Designing an antibody against Immunity protein 53

The target is Immunity protein 53 from Actinomycetes: MDQATARQRWMQQHMTSWLRLAATLRSEGWEAQVTCEAAPVQVEGRLPSGERFYFRARHSDVSLGIGGEDPADIPEWEESESHEEASWLPATDGEAIIRRLALRYAGG

The starting antibody Fv, numbered sequentially along each chain, is: VH: QVQLQQSGPELVRPGVSVKISCKGSGYDILDGSIHWVKQSHAESLEWIGVIFPLYGRSNYNQKFKDKATMTVDISSSTAYLELARLTSEDSAIYYCARLEFFDPESLYWGQGTLVTVSS VL: DIVMTQTPKFLLVSAGDKVTITCKASQSLEIDLTWYQQKPGQSPKLLIYYADARATGVPDRFTGSGYGTDFTFTISTVQAEDLAVYFCQQMYRPPYTFGGGTKVEIK

Predicted complex (target, then binder):
């Protein structure tokens, strides 16, 4: 398999994994949609408790912002973590980060 | 093994209310959601709503917001659907369905409850 | 509300035939589309979730595909026991609407 075909399959699998994560969150009561057409990954929606959220994985940072009426607004709560190659974040890593930060928001 | 047991058939007159039960076993009612679905005939399924016991939240199809009330008794692992002011249009089979958190294929349906509203 | 348009409404086929059922959504579901089988006198049974994921125990002849607004369900070689009504349901945004169903009968 040549490098171009392998990269295309990886990108498809990568996006599919994020779409499945969003669907899993929706089944748990979140509103969630993947708003980036490719890497870097962006997911936005609402927590089950109703607050808007915006997750972004770009450059070397991942962040979860919670609160506000619009994704462009300054969130009422935000945490960021350093992450090498965040623009290519695997969905498994993204799931762990989103859930950890959302729990920190709820518990904090 | 997850099981959902619904209450038996209801034959009622127009204008009364009925309350359908959906008793679960083999799962923690807090670790999932309960959906209610109306089947008017073999090719007509309508989503009534979902209740999330863990969050204390419900989401209703607006078509049913004045007809249906969903509740849960956590201690008995039983979900309820109450249908108000019944008419012949409410005659249908009503299903509960349980979707587990963290397991997207873990979807279990009750056996259905037939409600017949006779004139 | 997201409108789900399911076609065809009815199929009369022979055992061994390929069955193809389509669901179109009025707006994107991403991949959050579920397929059910309902045999006469039974509750719906989950076949496919997330558009293309086969539930445990579902035979390989049942497949799903699609993304966004256009989704396809296929039975590659239909068997006599596949006589049922098939439904799609979107799980993307409440109210979680169903398609109008496809009745499959075997000659």
């Amino acid at each position: 398999m040549d490098q171009a075909t392998a990269r295309q399959r990886w990108m498809q699998q990568h996006m599919t994994s994020w779409l499945r994560l969003a669907a899993t969150l929706r089944s748990e009561g979140w509103e969630a949609q993947v708003t980036c057409e490719a890497a870097p990954v962006q997911v936005e929606g609402r927590l089950p408790s109703g607050e808007r959220f915006y997750f972004r994985a770009r450059h070397s940072d991942v962040s979860l912002g919670i609160g506000g009426e619009d994704p462009a607004d300054i969130p009422e709560w935000e945490e960021s973590e350093s992450h090498e190659e965040a623009s290519w974040l695997p969905a498994t890593d993204g799931e762990a980060i989103i859930r950890r930060l959302a729990l920190r928001y709820a518990g904090g | 093994q997850v099981q959902l047991q619904q209450s038996g058939p209801e034959l009622v007159r127009p204008g009364v209310s009925v309350k359908i039960s959906c008793k679960g076993s083999g799962y923690d009612i807090l670790d999932g959601s309960i959906h209610w679905v109306k089947q008017s005939h073999a090719e007509s399924l309508e989503w009534i709503g979902v209740i999330f016991p863990l969050y204390g939240r419900s989401n209703y199809n607006q078509k049913f917001k004045d007809k249906a009330t969903m509740t849960v008794d956590i201690s008995s692992s039983t979900a309820y659907l109450e249908l108000a002011r019944l008419t012949s249009e409410d005659s249908a089979i009503y299903y509960c369905a349980r979707l587990e958190f963290f397991d997207p294929e873990s979807l279990y349906w009750g056996q259905g409850t037939l409600v017949t509203v006779s004139s | 509300d997201i409108v789900m348009t399911q076609t065809p409404k009815f199929l009369l086929v022979s055992a061994g035939d390929k069955v193809t059922i389509t669901c179109k959504a009025s707006q994107s579901l991403e991949i959050d589309l579920t397929w059910y089988q309902q045999k006469p006198g039974q509750s719906p049974k989950l076949l496919i979730y997330y558009a293309d994921a086969r539930a445990t125990g579902v035979p390989d002849r049942f497949t799903g595909s699609g993304y966004g607004t256009d989704f396809t369900f296929t039975i590659s070689t239909v068997q006599a026991e596949d006589l049922a009504v098939y439904f799609c349901q979107q799980m993307y945004r409440p109210p979680y609407t169903f398609g109008g169903g496809t009745k499959v009968e075997i000659k």

All structures and binding effects here are computed, and only experiments could confirm them.

1. Does tryptophan in place of both light Leu29 (CDR-L1) and light Tyr92 (CDR-L3) damage predicted binding? It does; binding suffers. Leu29 only grazes target Arg26, while Tyr92 rests against it and hydrogen-bonds to target Gln33. The variant has no reliable modelled position, so crowding by the larger rings is only a guess.

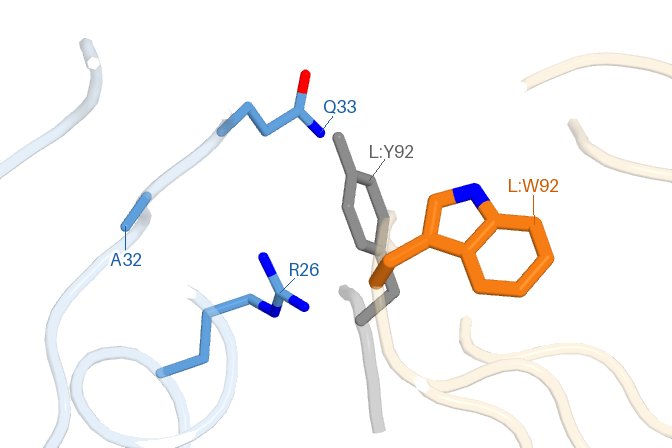
Tryptophan in place of light Tyr92 near target Arg26 and Gln33, with the old side chain gray, the new orange and the target blue. Dashes in these pictures mark polar contacts in a single prediction; only those that persist from model to model count as bonds in the text.

2. Is predicted binding enhanced by isoleucine in place of heavy Tyr55 (CDR-H2) and tyrosine in place of heavy Phe102 (CDR-H3)? No, it is essentially unaltered, and neither is kept. Both retain their packing, Ile55 on target Pro48 and Tyr102 on target Glu28 and Arg99. Each position loses a hydrogen bond to Glu28, apparently at little net cost.

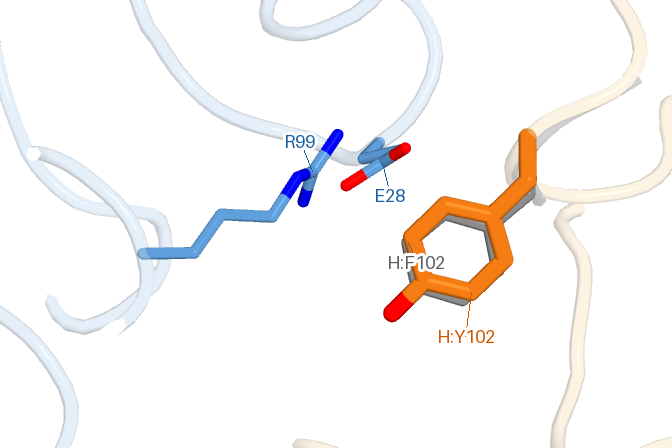
Tyrosine in place of heavy Phe102, with target Glu28 and Arg99.

3. With serine in place of light Tyr50 (CDR-L2) and histidine in place of light Tyr92, is affinity gained or lost? A large loss is predicted. Tyr50 lies against target Arg20 and Ala23 and hydrogen-bonds to Thr24 of the same helix. No dependable complex emerges. Serine probably covers too little of that helix, though histidine may share the blame.

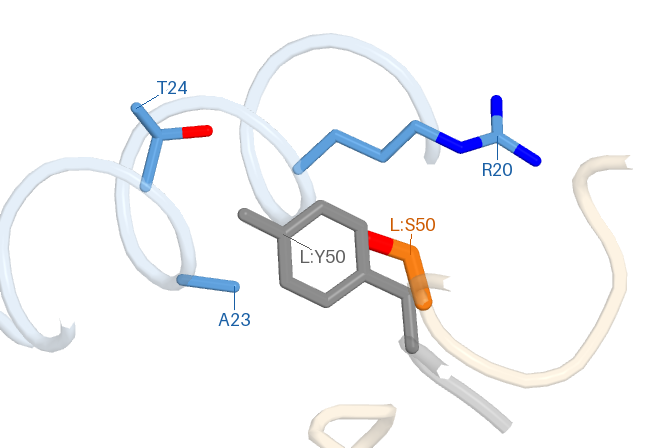
Serine in place of light Tyr50, with target Arg20, Ala23 and Thr24.

4. How do asparagine in place of heavy Phe52 (CDR-H2) and histidine in place of heavy Tyr55 affect complex formation? It is predicted to be strongly disfavoured. The original rings cover target Glu28, Gly29 and Pro48. Two smaller, polar residues may cover this patch poorly, but the model is too uncertain to show their contacts.

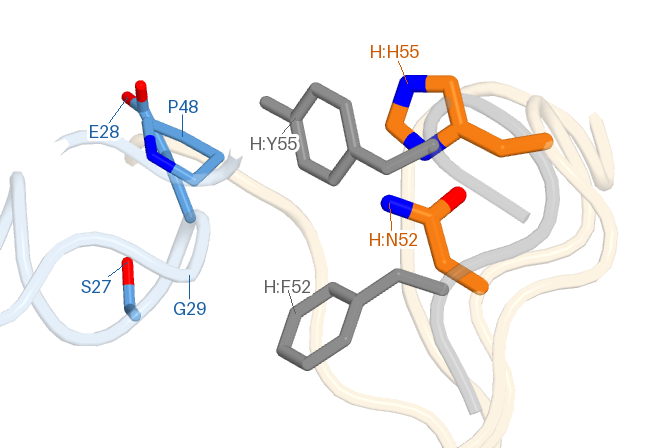
Asparagine and histidine in place of heavy Phe52 and Tyr55, with target Glu28, Gly29 and Pro48.

5. Do lysine in place of heavy Tyr55, serine in place of light Tyr50 and threonine in place of light Asp52 (CDR-L2) render the binder less effective? Yes, far less by prediction, with no trustworthy placement. Two packing rings go, along with the charge that lets Asp52 form a salt bridge to target Arg20. Their separate costs are unknown.

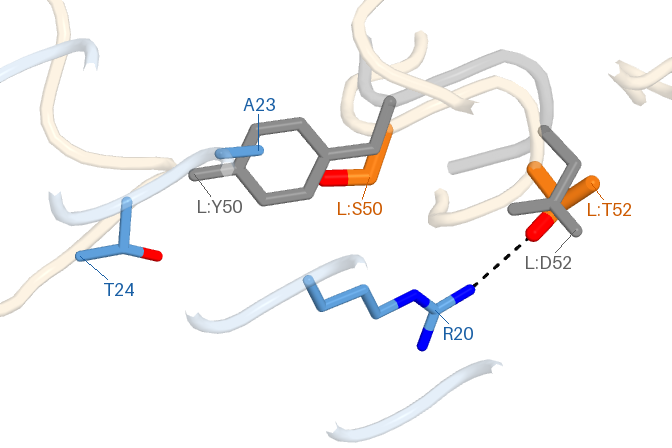
Serine and threonine in place of light Tyr50 and Asp52, with target Arg20, Ala23 and Thr24.

6. Do asparagine in place of heavy Tyr55 and alanine in place of light Tyr92 damage predicted binding? They do, severely, and the arrangement becomes uncertain. Removing the rings against target Pro48 and Arg26 plausibly sacrifices too much contact surface. The starting antibody remains the best design so far.

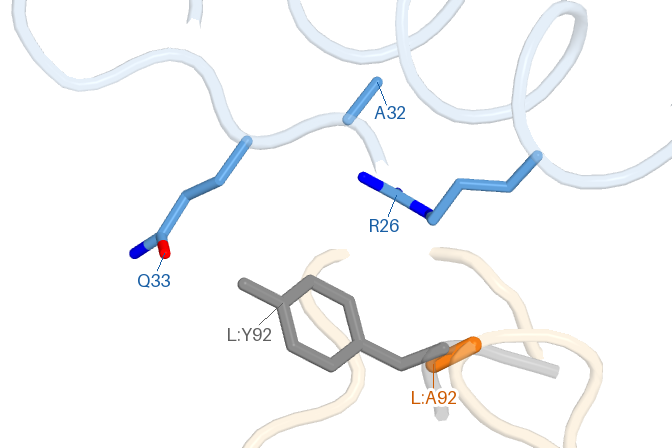
Alanine in place of light Tyr92, with target Arg26 and Gln33.

7. Is predicted binding enhanced by arginine in place of heavy Leu99 (CDR-H3) and threonine in place of light Ala53 (CDR-L2)? Yes, and both are carried forward. The arginine preserves leucine's packing on target Ser27. Where alanine hardly reaches target Arg20, threonine supplies a hydroxyl and hydrogen-bonds to it. That bond may help, though neither substitution is tested alone.

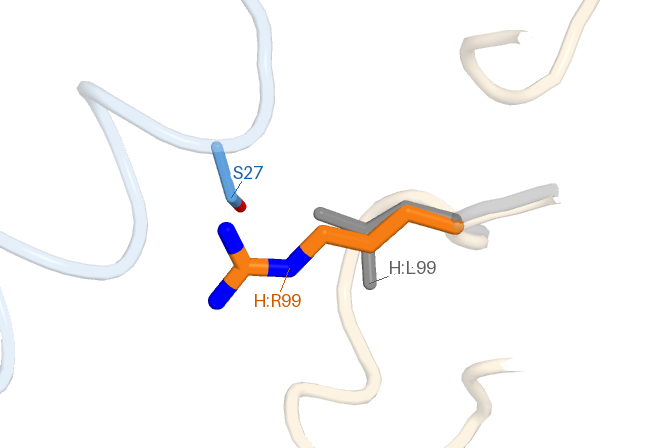
Arginine in place of heavy Leu99, with target Ser27.

8. With glycine in place of heavy Phe102 and phenylalanine in place of light Tyr50, is affinity gained or lost? A gain is predicted, and both are kept. Gly102 gives up packing on target Glu28 and Arg99 but retains the backbone hydrogen bond to Glu28, which needs no side chain. Phe50 still covers target Arg20 and Ala23, without bonding to Thr24. These lost contacts leave the gain unexplained.

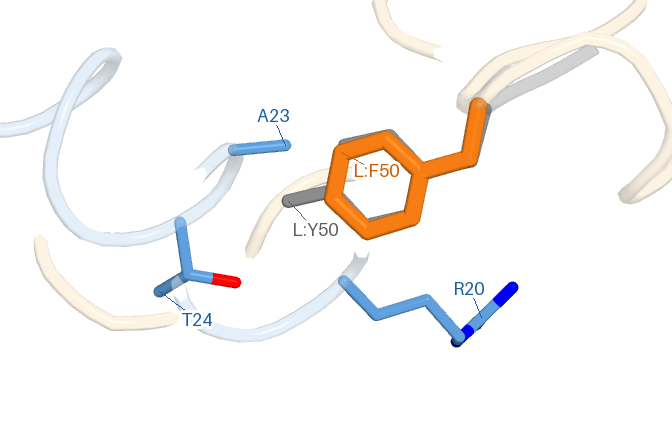
Phenylalanine in place of light Tyr50, with target Arg20, Ala23 and Thr24.

9. How do alanine in place of heavy Phe52 and aspartate in place of light Glu30 (CDR-L1) affect complex formation? It is predicted to be disfavoured. Ala52 loses contact with target Glu28 and Gly29. Asp30 still touches target Leu19 but, probably through shorter reach, drops the salt bridge to Arg26 and the bond to Val34's backbone. Heavy Arg57 also loses its bond to target Pro48's backbone.

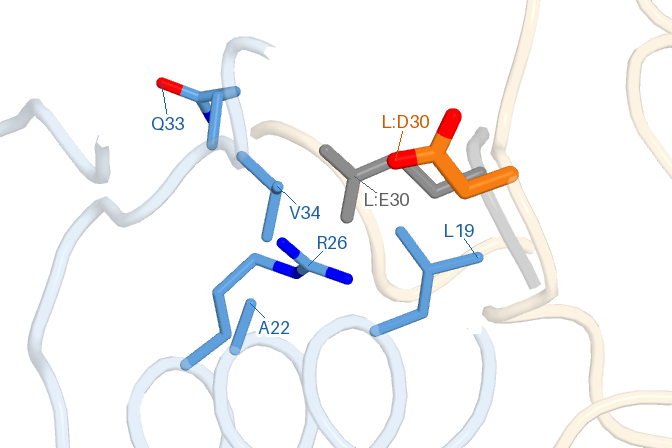
Aspartate in place of light Glu30, with target Leu19, Arg26 and Val34.

10. Do phenylalanine in place of light Tyr92 and arginine in place of light Pro94 (CDR-L3) render the binder less effective? No, it is predicted to be more effective, and both join the best design so far. Phe92 packs on target Arg26 and Gln33 without tyrosine's hydrogen bond. Proline has no lasting target contact, whereas the long, positive Arg94 forms a salt bridge with target Glu31, a plausible source of the gain.

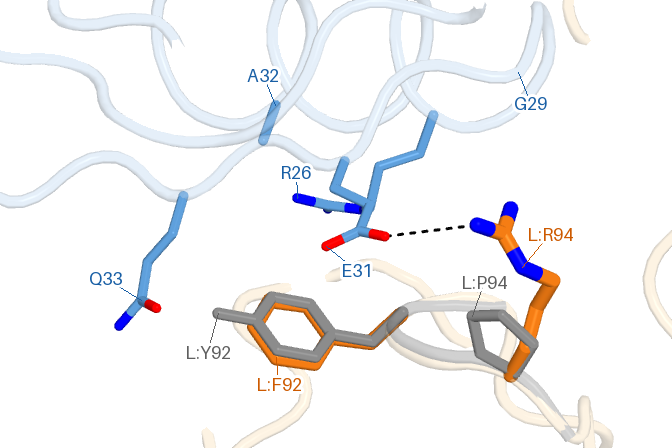
Phenylalanine and arginine in place of light Tyr92 and Pro94, with target Arg26, Glu31 and Gln33.

11. Do arginine in place of heavy Phe52, glutamate in place of heavy Arg57 (CDR-H2) and glutamine in place of light Met91 (CDR-L3) damage predicted binding? They do. Arg52 maintains packing on target Glu28 and Gly29, and position 91 merely brushes target Arg26 either way. The clearest change is at 57, where glutamate cannot donate arginine's hydrogen bond to target Pro48's backbone and little packing remains. Nothing evident compensates.

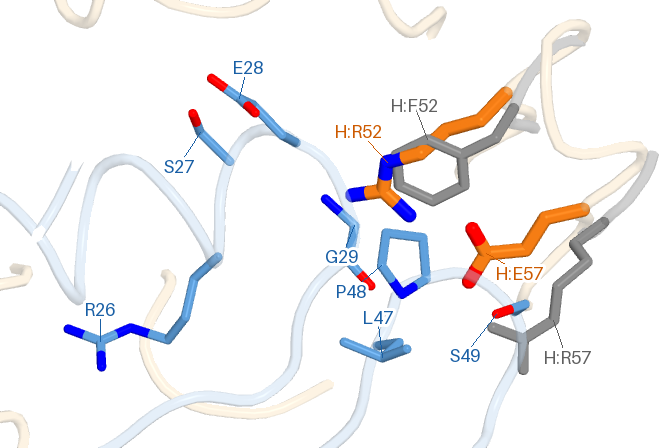
Arginine and glutamate in place of heavy Phe52 and Arg57, with target Glu28, Gly29 and Pro48.

12. Is predicted binding enhanced by phenylalanine in place of heavy Ser33 (CDR-H1) and arginine in place of heavy Phe101 (CDR-H3)? No, it is greatly diminished. Serine scarcely meets target Ser27, while Phe33 presses against Ser27 and Glu28. Arg101 packs on Glu28 as before, forming no salt bridge. Heavy Phe52 loses its Glu28 contact, which may signal crowding.

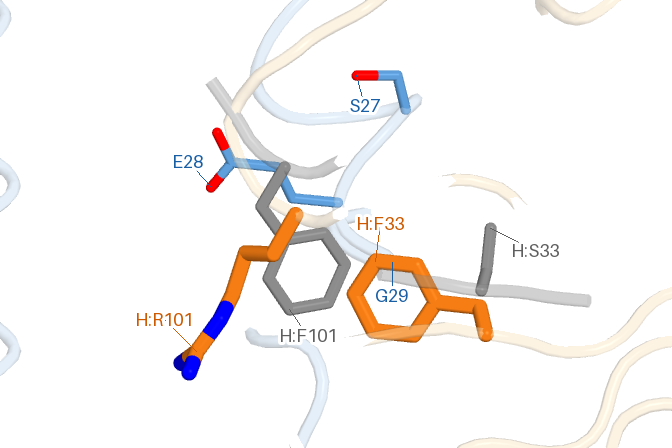
Phenylalanine and arginine in place of heavy Ser33 and Phe101, with target Ser27 and Glu28.

13. With aspartate in place of heavy Phe52, glycine in place of heavy Arg57 and tyrosine in place of light Phe50, is affinity gained or lost? A gain is predicted, and all three are kept. Asp52 meets target Pro48 instead of Glu28 and Gly29, Gly57 gives up the bond to Pro48, and Tyr50 restores one to target Thr24. The antibody shifts, perhaps because smaller residues make room. Heavy Ser33 and His35 now hydrogen-bond to the backbone of target Glu28 and Ser27, respectively, and heavy Leu54 reaches target Leu103. These additions seem to outweigh losses that include light Glu30's bonds to target Arg26 and Val34.

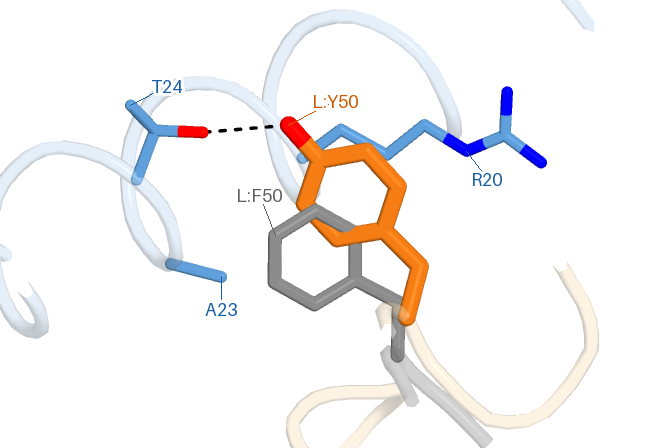
Tyrosine in place of light Phe50, with target Arg20, Ala23 and Thr24.

14. How do leucine in place of light Asp32 (CDR-L1) and lysine in place of light Arg94 affect complex formation? It is predicted to be strongly disfavoured, with no credible placement. Asp32 packs on target Ala23 and pairs with Arg26, a salt bridge leucine cannot make. Lysine stays positive but may not reproduce Arg94's simultaneous bonds to target Glu31 and Gly29's backbone.

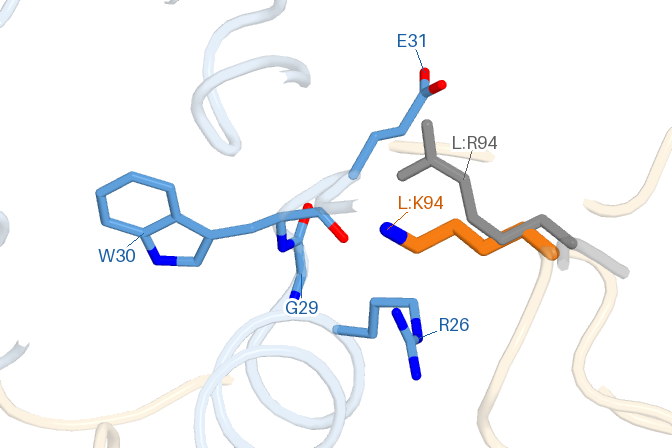
Lysine in place of light Arg94, overlaid on the earlier design's pose, with target Gly29 and Glu31.

15. Do phenylalanine in place of heavy Leu54 (CDR-H2) and leucine in place of light Asp32 render the binder less effective? Yes, far less by prediction, and the complex is again uncertain. Phenylalanine might fit poorly where Leu54 meets target Leu103. However, Leu32 is shared with the previous round, pointing to the lost charge partner for target Arg26.

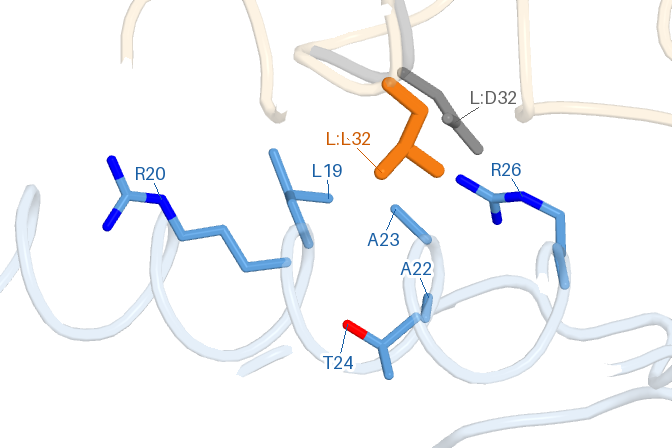
Leucine in place of light Asp32, overlaid on the earlier design's pose, with target Ala23 and Arg26.

16. Do asparagine in place of light Asp32 and glycine in place of light Tyr96 (CDR-L3) damage predicted binding? They do. Asn32 still packs on target Ala23 but offers Arg26 only a neutral hydrogen bond. Gly96 loses tyrosine's bond to Arg26's backbone, and light Met91 lets go of target Arg26 and Ser27. The weakened network around Arg26 probably explains the decline.

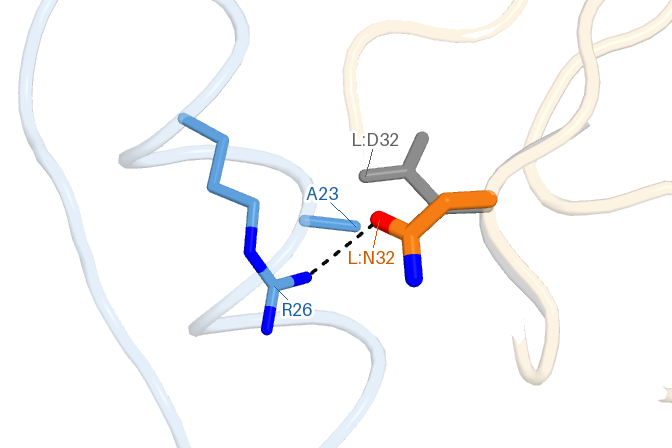
Asparagine in place of light Asp32, with target Ala23 and Arg26.

17. Is predicted binding enhanced by asparagine in place of heavy Ser33 and tyrosine in place of light Glu30? No, it is greatly diminished. Asn33 keeps serine's bond to target Glu28's backbone and adds one to Ser27's, while Tyr30 retains packing on target Leu19. Elsewhere, heavy Tyr55 loses contact with target Trp30, Ala102 and Ala106. That lost hydrophobic packing may outweigh the extra bond.

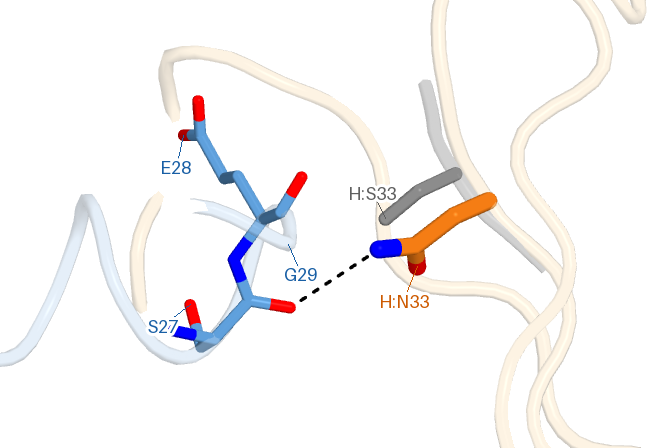
Asparagine in place of heavy Ser33, with target Ser27 and Glu28.

The overall best design comes from round 13 and is predicted to bind far better than the start, with a confidently modelled interface. It carries heavy Asp52, Gly57, Arg99 and Gly102 and light Thr53, Phe92 and Arg94, with light Tyr50 restored.

Its sequence is: VH: QVQLQQSGPELVRPGVSVKISCKGSGYDILDGSIHWVKQSHAESLEWIGVIDPLYGGSNYNQKFKDKATMTVDISSSTAYLELARLTSEDSAIYYCARREFGDPESLYWGQGTLVTVSS VL: DIVMTQTPKFLLVSAGDKVTITCKASQSLEIDLTWYQQKPGQSPKLLIYYADTRATGVPDRFTGSGYGTDFTFTISTVQAEDLAVYFCQQMFRRPYTFGGGTKVEIK

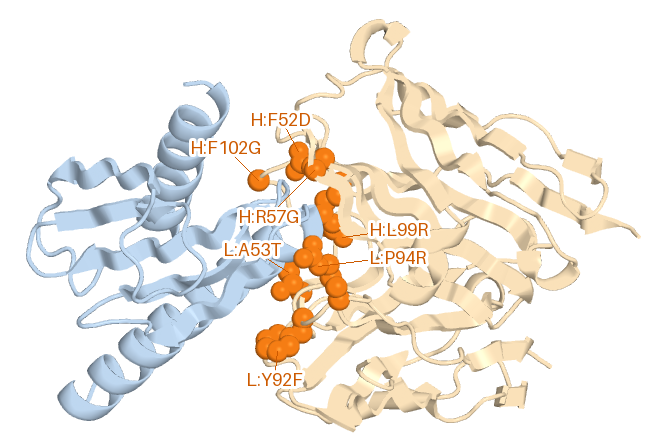
The final complex, with the target pale blue, the binder pale orange and side chains that differ from the start as orange spheres.

The predictions favour a light chain that matches the target's charges, with aspartate at 32 for Arg26, aspartate at 52 for Arg20 and arginine at 94 for Glu31. They also favour tyrosine or phenylalanine at light 50 and 92, against target Ala23 and Arg26 respectively, and tyrosine at light 96 to bond with Arg26's backbone.

On the heavy chain, they favour small Ser33, His35 and the Gly102 backbone as hydrogen-bond partners around target Ser27 and Glu28, with Arg99 and Phe101 alongside. Leu54 and Tyr55 suit the hydrophobic patch around target Pro48 and Leu103, and the compact Asp52 and Gly57 are favoured in combination.

Because substitutions always come in groups, the cautions are inferences. The predictions argue against neutralising light Asp32, removing the rings at light 50 or 92, enlarging heavy Ser33, or putting a strongly polar residue at heavy 55.